# Binding an acidic helix on an anti-sigma factor antagonist

How can a small protein grip a surface where greasy side chains sit among carboxylates? The greasy groups favor burial, while the charges need water or a polar partner. This is the problem posed by a helical site on an anti-sigma factor antagonist from Bacteroidota.

Target sequence: MKYELEEQDKYTIITLKQEKVDSSIAPDIKSKLVKMHAEGVGNLVIDLADVKYMDSSGLSALLVGNRLFTEDGGDFILCNISDHVMKLINISQLDKVLSIVQNKEEAVDLVYMNELEREFKKENPDGE

Starting binder: SKRLKKLREQEKFLLKYRKRLRKKLKRARKDPDASDEEIARIKRNLRKAAKFLTLVRKEIKEAQ

The binder has two helices and 64 residues, and any residue numbered higher than that belongs to the target. Each design edits the baseline, the best binder so far, and is compared with it. All structures and effects here come from computer prediction, and none is measured.

## 1. What does Leu14→Phe do?

Predicted affinity is far lower. Leu14, on the binder's first helix, rests against the target's Met113 and Leu116. With phenylalanine the complex cannot be modelled reliably, so a ring too bulky for this spot is only a guess at the cause.

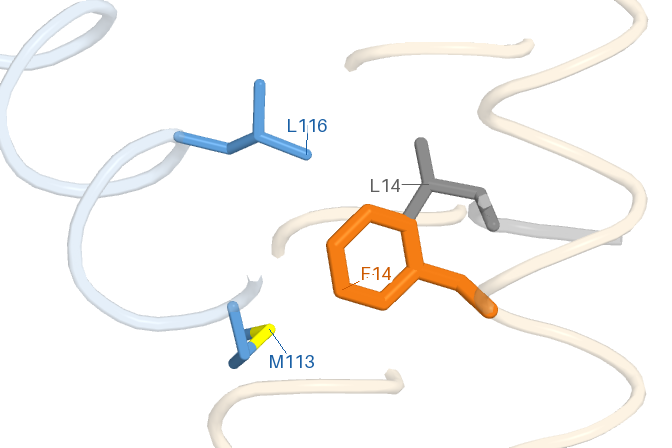
Leu14→Phe beside Met113 and Leu116, with the old side chain gray, the new one orange and target residues blue. The close-ups each come from a single predicted structure, whose polar contacts are dashed; the text follows the consensus of the predictions, so the two can differ.

## 2. How does Tyr17→Leu fare?

It is expected to reduce affinity sharply. Leucine meets Asp109 and Met113 just as the tyrosine does, one turn beyond Leu14. However, Leu14 loses Met113, and Val56 and Glu59 leave Phe120. Despite gains elsewhere, including a salt bridge from Arg20 to Glu105, the smaller side chain seems to seat the binder less well.

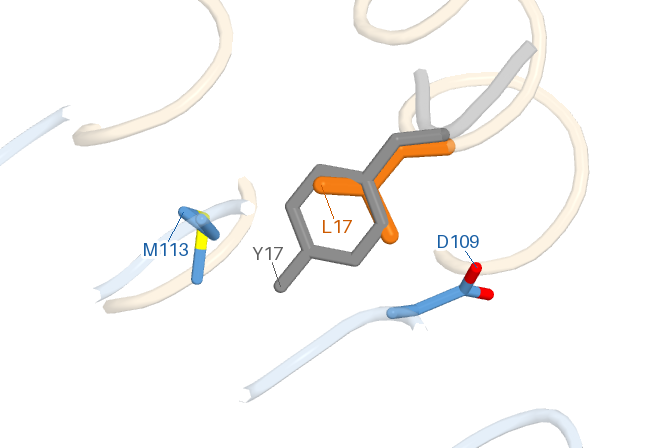
Tyr17→Leu with Asp109 and Met113.

## 3. What follows from Phe52→Ser?

This design is a much poorer predicted binder. From the second helix, Phe52 covers Met113, Leu116, Glu117 and Phe120. Serine only grazes the first two, and Lys48 also loses its packing on Met113. A small polar residue probably leaves this greasy patch underfilled.

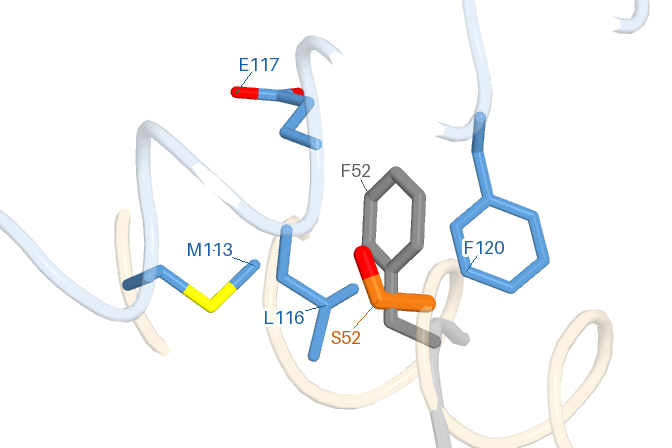
Phe52→Ser with Met113, Leu116, Glu117 and Phe120.

## 4. What happens with Leu14→Met?

Predicted affinity falls a long way. Methionine keeps Met113 but loses Leu116, and Phe52 comes off Met113. New polar contacts from Lys6 and Lys24 do not compensate. Since phenylalanine also fares badly, the position appears to need leucine's compact, branched shape as well as its hydrophobicity.

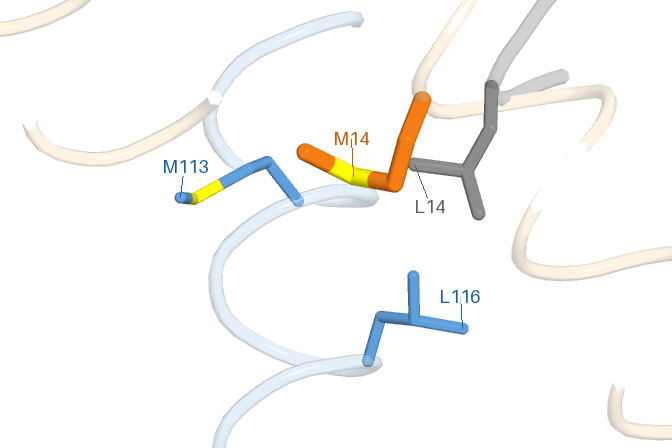
Leu14→Met with Met113 and Leu116.

## 5. How does Tyr17→Gln compare?

The edit is expected to reduce affinity greatly. A flexible amide replaces the ring lying against Asp109 and Met113, which plausibly removes useful packing surface. The modelled placement is too uncertain to show what glutamine touches.

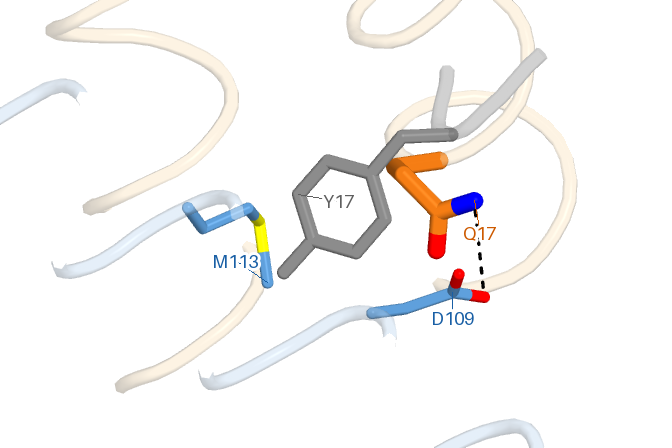
Tyr17→Gln with Asp109 and Met113.

## 6. What do Gln10→Tyr and Phe13→Val do together?

They give a far poorer predicted binder. On the first helix, Gln10 touches Leu116, while Phe13 spans Asp109, Tyr112 and Met113. Tyr10 instead meets Glu119 and Phe120 and hydrogen-bonds to Glu123, and Val13 packs only against Leu116. Both contacts move along the target helix, suggesting a shifted binder, though neither edit can be blamed alone.

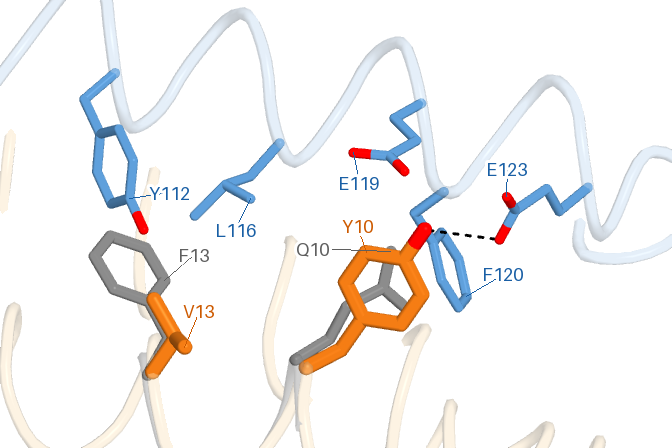
Gln10→Tyr and Phe13→Val with Tyr112, Leu116, Glu119, Phe120 and Glu123, the old binder overlaid on the new pose.

## 7. What comes of Lys48→Thr with Lys51→Arg?

Predicted affinity is essentially unchanged, and the baseline stays. On the second helix, Lys48 lies against Met113 and forms a salt bridge with Glu117, whereas threonine only brushes them. Lys51 hardly reaches Glu128, and arginine finds no lasting partner. The salt bridge seems dispensable, perhaps because water competes for both charges.

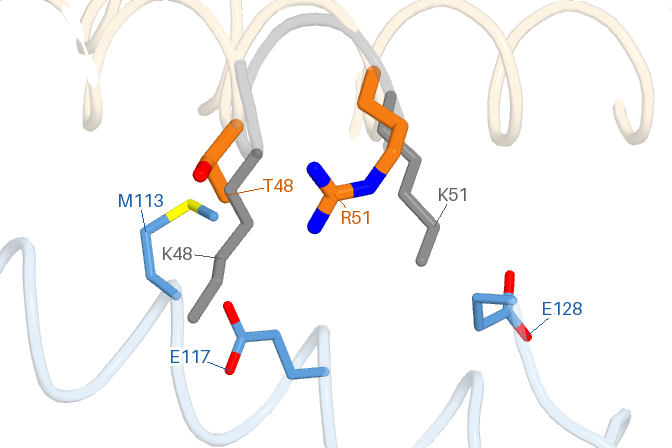
Lys48→Thr and Lys51→Arg with Met113, Glu117 and Glu128.

## 8. How do Lys24→Tyr and Phe52→Leu fare?

Predicted affinity is higher, and this design becomes the baseline. On the first helix, Tyr24 trades lysine's salt bridge with Glu106 for packing against that residue and a hydrogen bond to Asp109. Leu52 gives up Met113 but, unlike serine, still covers Leu116, Glu117 and Phe120.

Elsewhere, Leu14 also loses Met113, while Leu7 reaches Phe120, Lys6 pairs with Glu123 and Arg20 settles against Asp109. The gain may reflect a better overall seating, and it cannot be divided between the edits.

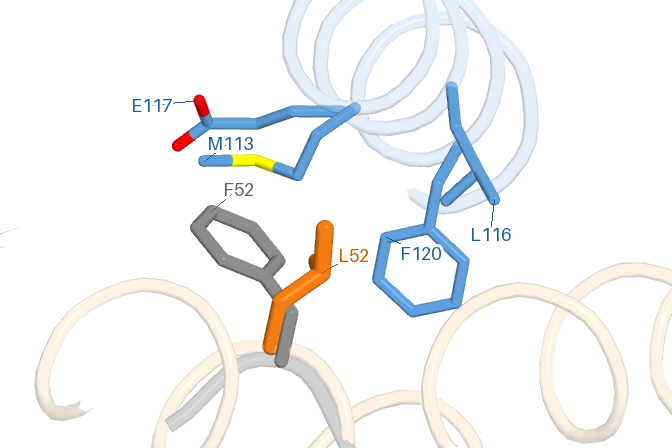
Phe52→Leu with Met113, Leu116, Glu117 and Phe120, the old binder overlaid on the new pose.

## 9. What is the effect of Tyr17→Trp?

It is expected to reduce affinity. The larger ring keeps Met113 but exchanges Asp109 for Tyr112. Together with the leucine and glutamine results, this suggests that tyrosine's particular size and shape suit a spot between an acid and a methionine.

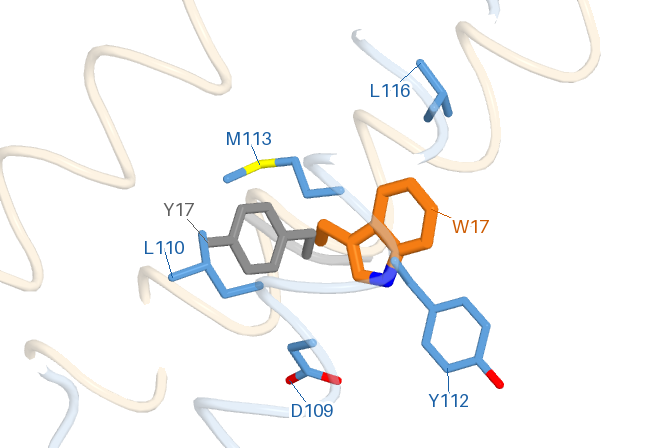
Tyr17→Trp with Asp109, Leu110, Tyr112, Met113 and Leu116.

## 10. What about Gln10→Arg with Asn45→Gln?

This is about as good a predicted binder as the baseline, which is retained. Arg10 keeps Leu116, leaves Phe120 and forms salt bridges with Glu119 and Glu123. Meanwhile Lys6 loses Glu119, so arginine may simply take over a neighbor's job. Leu7 also leaves Phe120, while Leu14 and Leu52 regain Met113. Position 45, on the second helix, only skims the target with either amide.

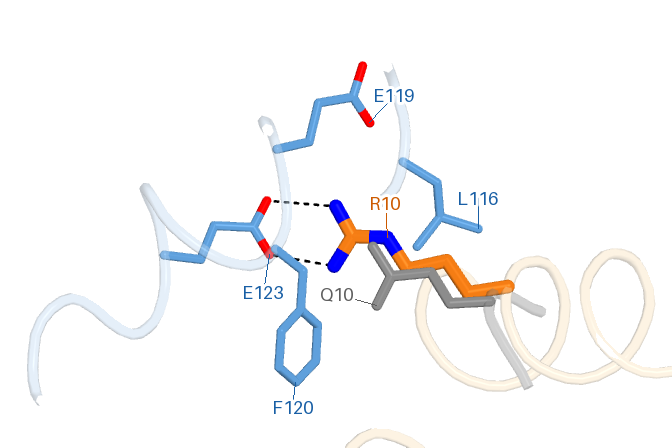
Gln10→Arg with Leu116, Glu119, Phe120 and Glu123.

## 11. What follows from Arg41→His with Leu52→Ala?

Predicted affinity is much lower. Arg41, on the second helix, lies against Ile100 in a target loop, which histidine scarcely touches. Alanine gives up leucine's packing on Leu116, Glu117 and Phe120. The result echoes serine at position 52 and fits a need for bulk there, although the histidine may contribute.

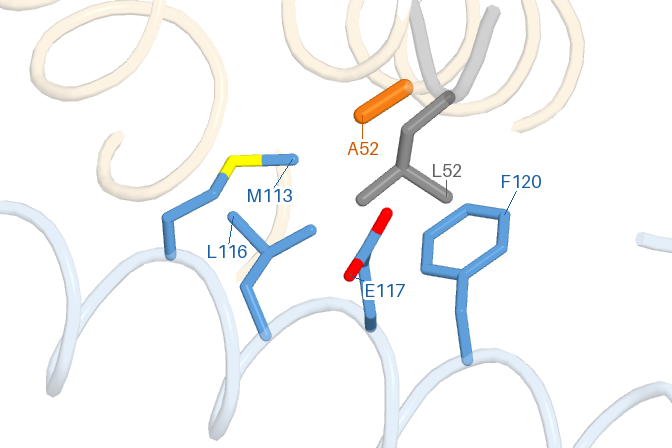
Leu52→Ala with Met113, Leu116, Glu117 and Phe120.

## 12. What does Glu37→Ser do?

The edit is expected to leave affinity much the same and is not kept. Glu37, early in the second helix, hydrogen-bonds to Asn90, while serine makes no persistent contact. This bond at the rim of the site appears to be worth little.

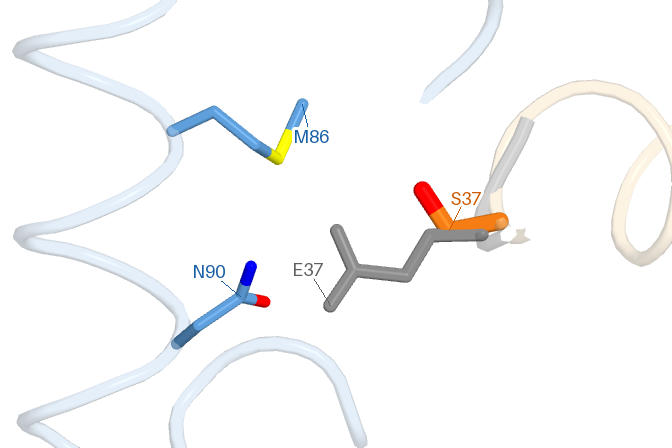
Glu37→Ser with Met86 and Asn90.

## 13. How does Lys48→Asp compare?

It is expected to enhance affinity, and the design becomes the baseline. Lys48 lies against Met113, which aspartate hardly touches. Leu14 and Leu52 now both pack on that methionine, and Arg20 gains Glu105.

Withdrawing the long lysine may let the leucines close in. Yet short threonine brings no predicted gain in design 7, albeit with a second edit and an earlier baseline, and the contacts do not explain why an acid suits this acidic target.

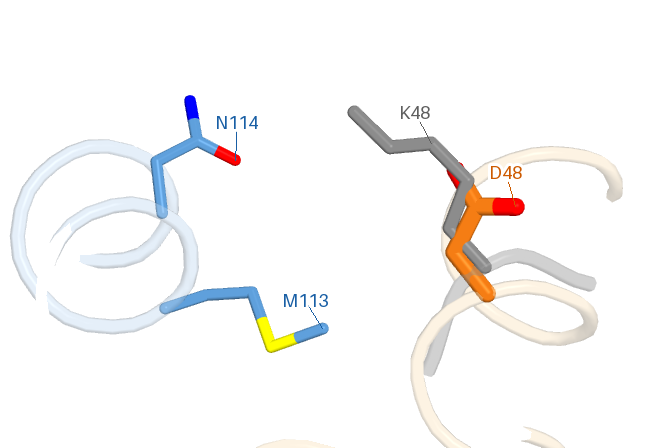
Lys48→Asp with Met113 and Asn114.

## 14. What happens with Tyr24→Arg and Asp48→Ile?

The pair makes a much poorer predicted binder. Arg24 forms a salt bridge with Glu106 but lacks tyrosine's packing on Glu105 and its hydrogen bond to Asp109. Ile48 presses on Met113, and farther away Arg3 and Lys6 lose contacts. Either edit could be responsible, since together they put a positive charge back at position 24 and bulk back at position 48.

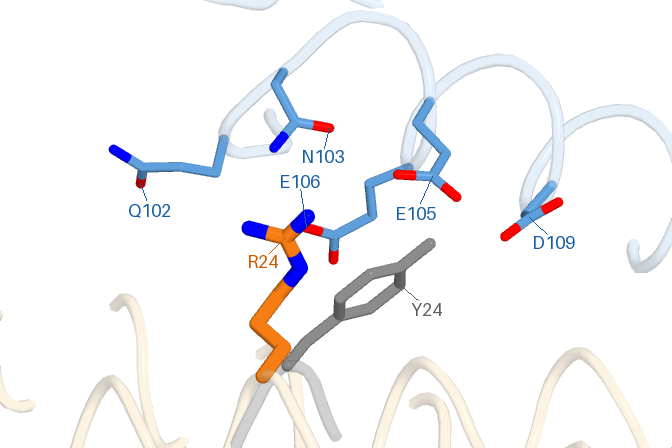
Tyr24→Arg with Gln102, Glu105, Glu106 and Asp109.

## 15. What comes of Tyr17→His with Glu59→Phe?

Predicted affinity drops steeply. Histidine still meets Asp109 and Met113. Near the binder's end, Phe59 keeps glutamate's contacts with Phe120 and Asn124 and adds Gly127. These contacts do not explain the loss. The other replacements of Tyr17 cast suspicion on histidine, but Phe59 is not tested alone.

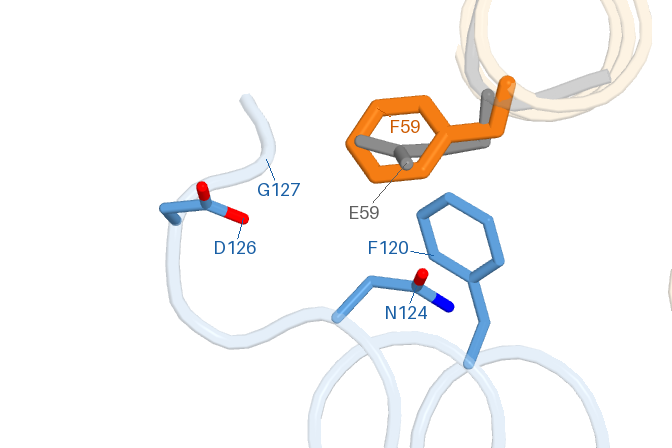
Glu59→Phe with Phe120, Asn124, Asp126 and Gly127.

## 16. How do Leu14→Met and Tyr24→Glu fare?

They are expected to reduce affinity greatly, and no trustworthy arrangement of the complex emerges. Methionine at position 14 is already costly by itself in design 4. Glu24 would also put a negative charge where tyrosine meets Glu105, Glu106 and Asp109. Repulsion is plausible, but its share is unknown.

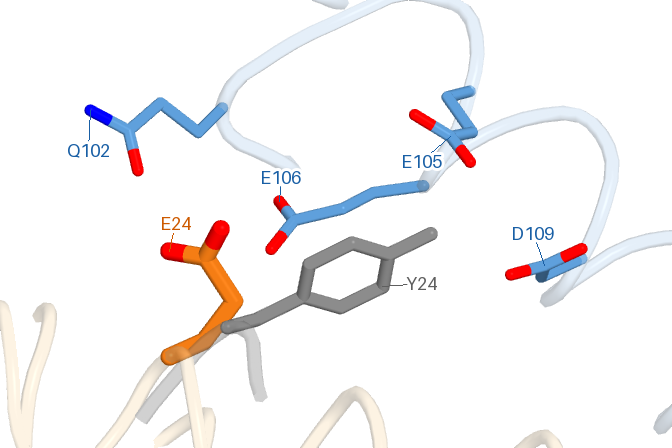
Tyr24→Glu with Gln102, Glu105, Glu106 and Asp109.

## 17. What is the effect of Leu55→Glu?

Predicted affinity holds about level, so the baseline stands. Leu55, on the second helix, touches Phe120 and Glu128. Glutamate keeps Phe120 and forms a salt bridge with Lys121, while Arg20 loses some packing on Glu105. This position seems exposed enough to accept either kind of side chain.

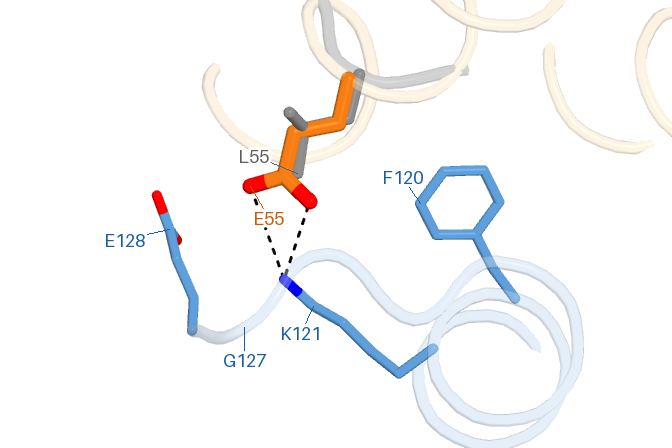
Leu55→Glu with Phe120, Lys121, Gly127 and Glu128.

## 18. What do Arg3→Gln and Glu37→Arg do together?

The result is a poorer predicted binder. Two outlying hydrogen bonds, Arg3 to Asn124 and Glu37 to Asn90, fade to glancing contacts, and Leu55 loses Glu128. Serine shows that the Asn90 bond is expendable, so the cost more likely comes from losing Arg3 or from introducing arginine at position 37.

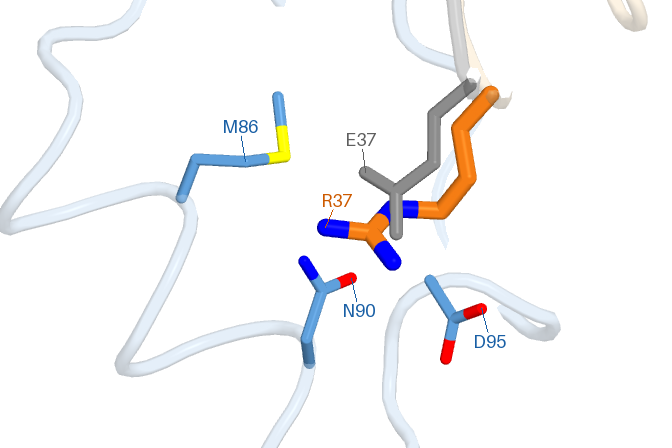
Glu37→Arg with Met86, Asn90 and Asp95.

## 19. How does Lys6→Tyr compare?

Predicted affinity is far lower. Near the start of the first helix, Lys6 forms salt bridges with Glu119 and Glu123. Tyrosine packs against Glu119 and hydrogen-bonds to it, but cannot supply the charge. Arg3 also loses Asn124, Phe13 loses Leu116 and Leu14 loses Met113, suggesting that the lysine helps hold this helix in place.

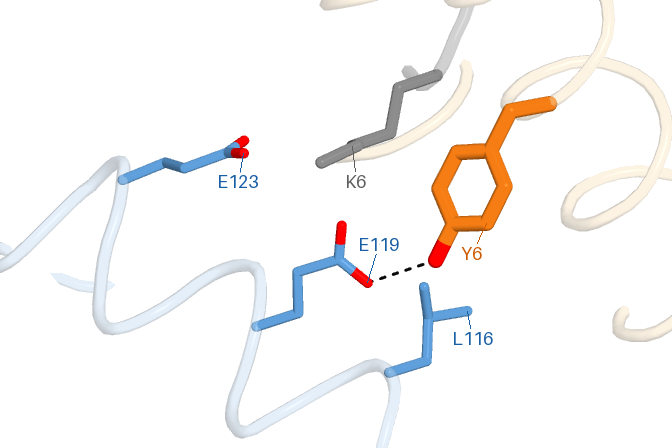
Lys6→Tyr with Leu116, Glu119 and Glu123.

## What does this target want from a binder?

The best design is design 13, which carries Lys24→Tyr, Phe52→Leu and Lys48→Asp. It is a far better predicted binder than the starting sequence, and its interface is modelled with confidence.

Final binder: SKRLKKLREQEKFLLKYRKRLRKYLKRARKDPDASDEEIARIKRNLRDAAKLLTLVRKEIKEAQ

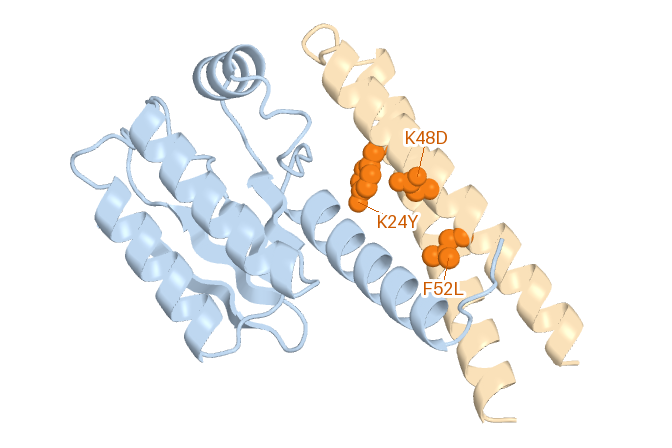
The whole final complex, with the target pale blue, the binder pale orange and side chains that differ from the start shown as orange spheres.

The predictions favor closely fitted cover for the target's Met113, Leu116 and Phe120. The binder supplies this with leucine at 14, tyrosine at 17 and a sizable hydrophobic residue at 52, supported by Phe13, Leu7 and Val56. Beside this core, aspartate is the favored residue tried at 48.

For the flanking acids, the predictions favor lysine at 6, facing Glu119 and Glu123. At the other end, Arg20 pairs with Glu105 and Asp109, and Tyr24 hydrogen-bonds to Asp109, although that tyrosine's benefit is seen only together with Leu52. The rim is more forgiving, accepting serine at 37 and glutamate at 55.

The predictions argue against reshaping positions 14 and 17, shrinking 52 to a very small residue, or trading the charge at 6 for a ring. They also give no reason to collect salt bridges for their own sake, since new ones here often accompany equal or lower predicted affinity.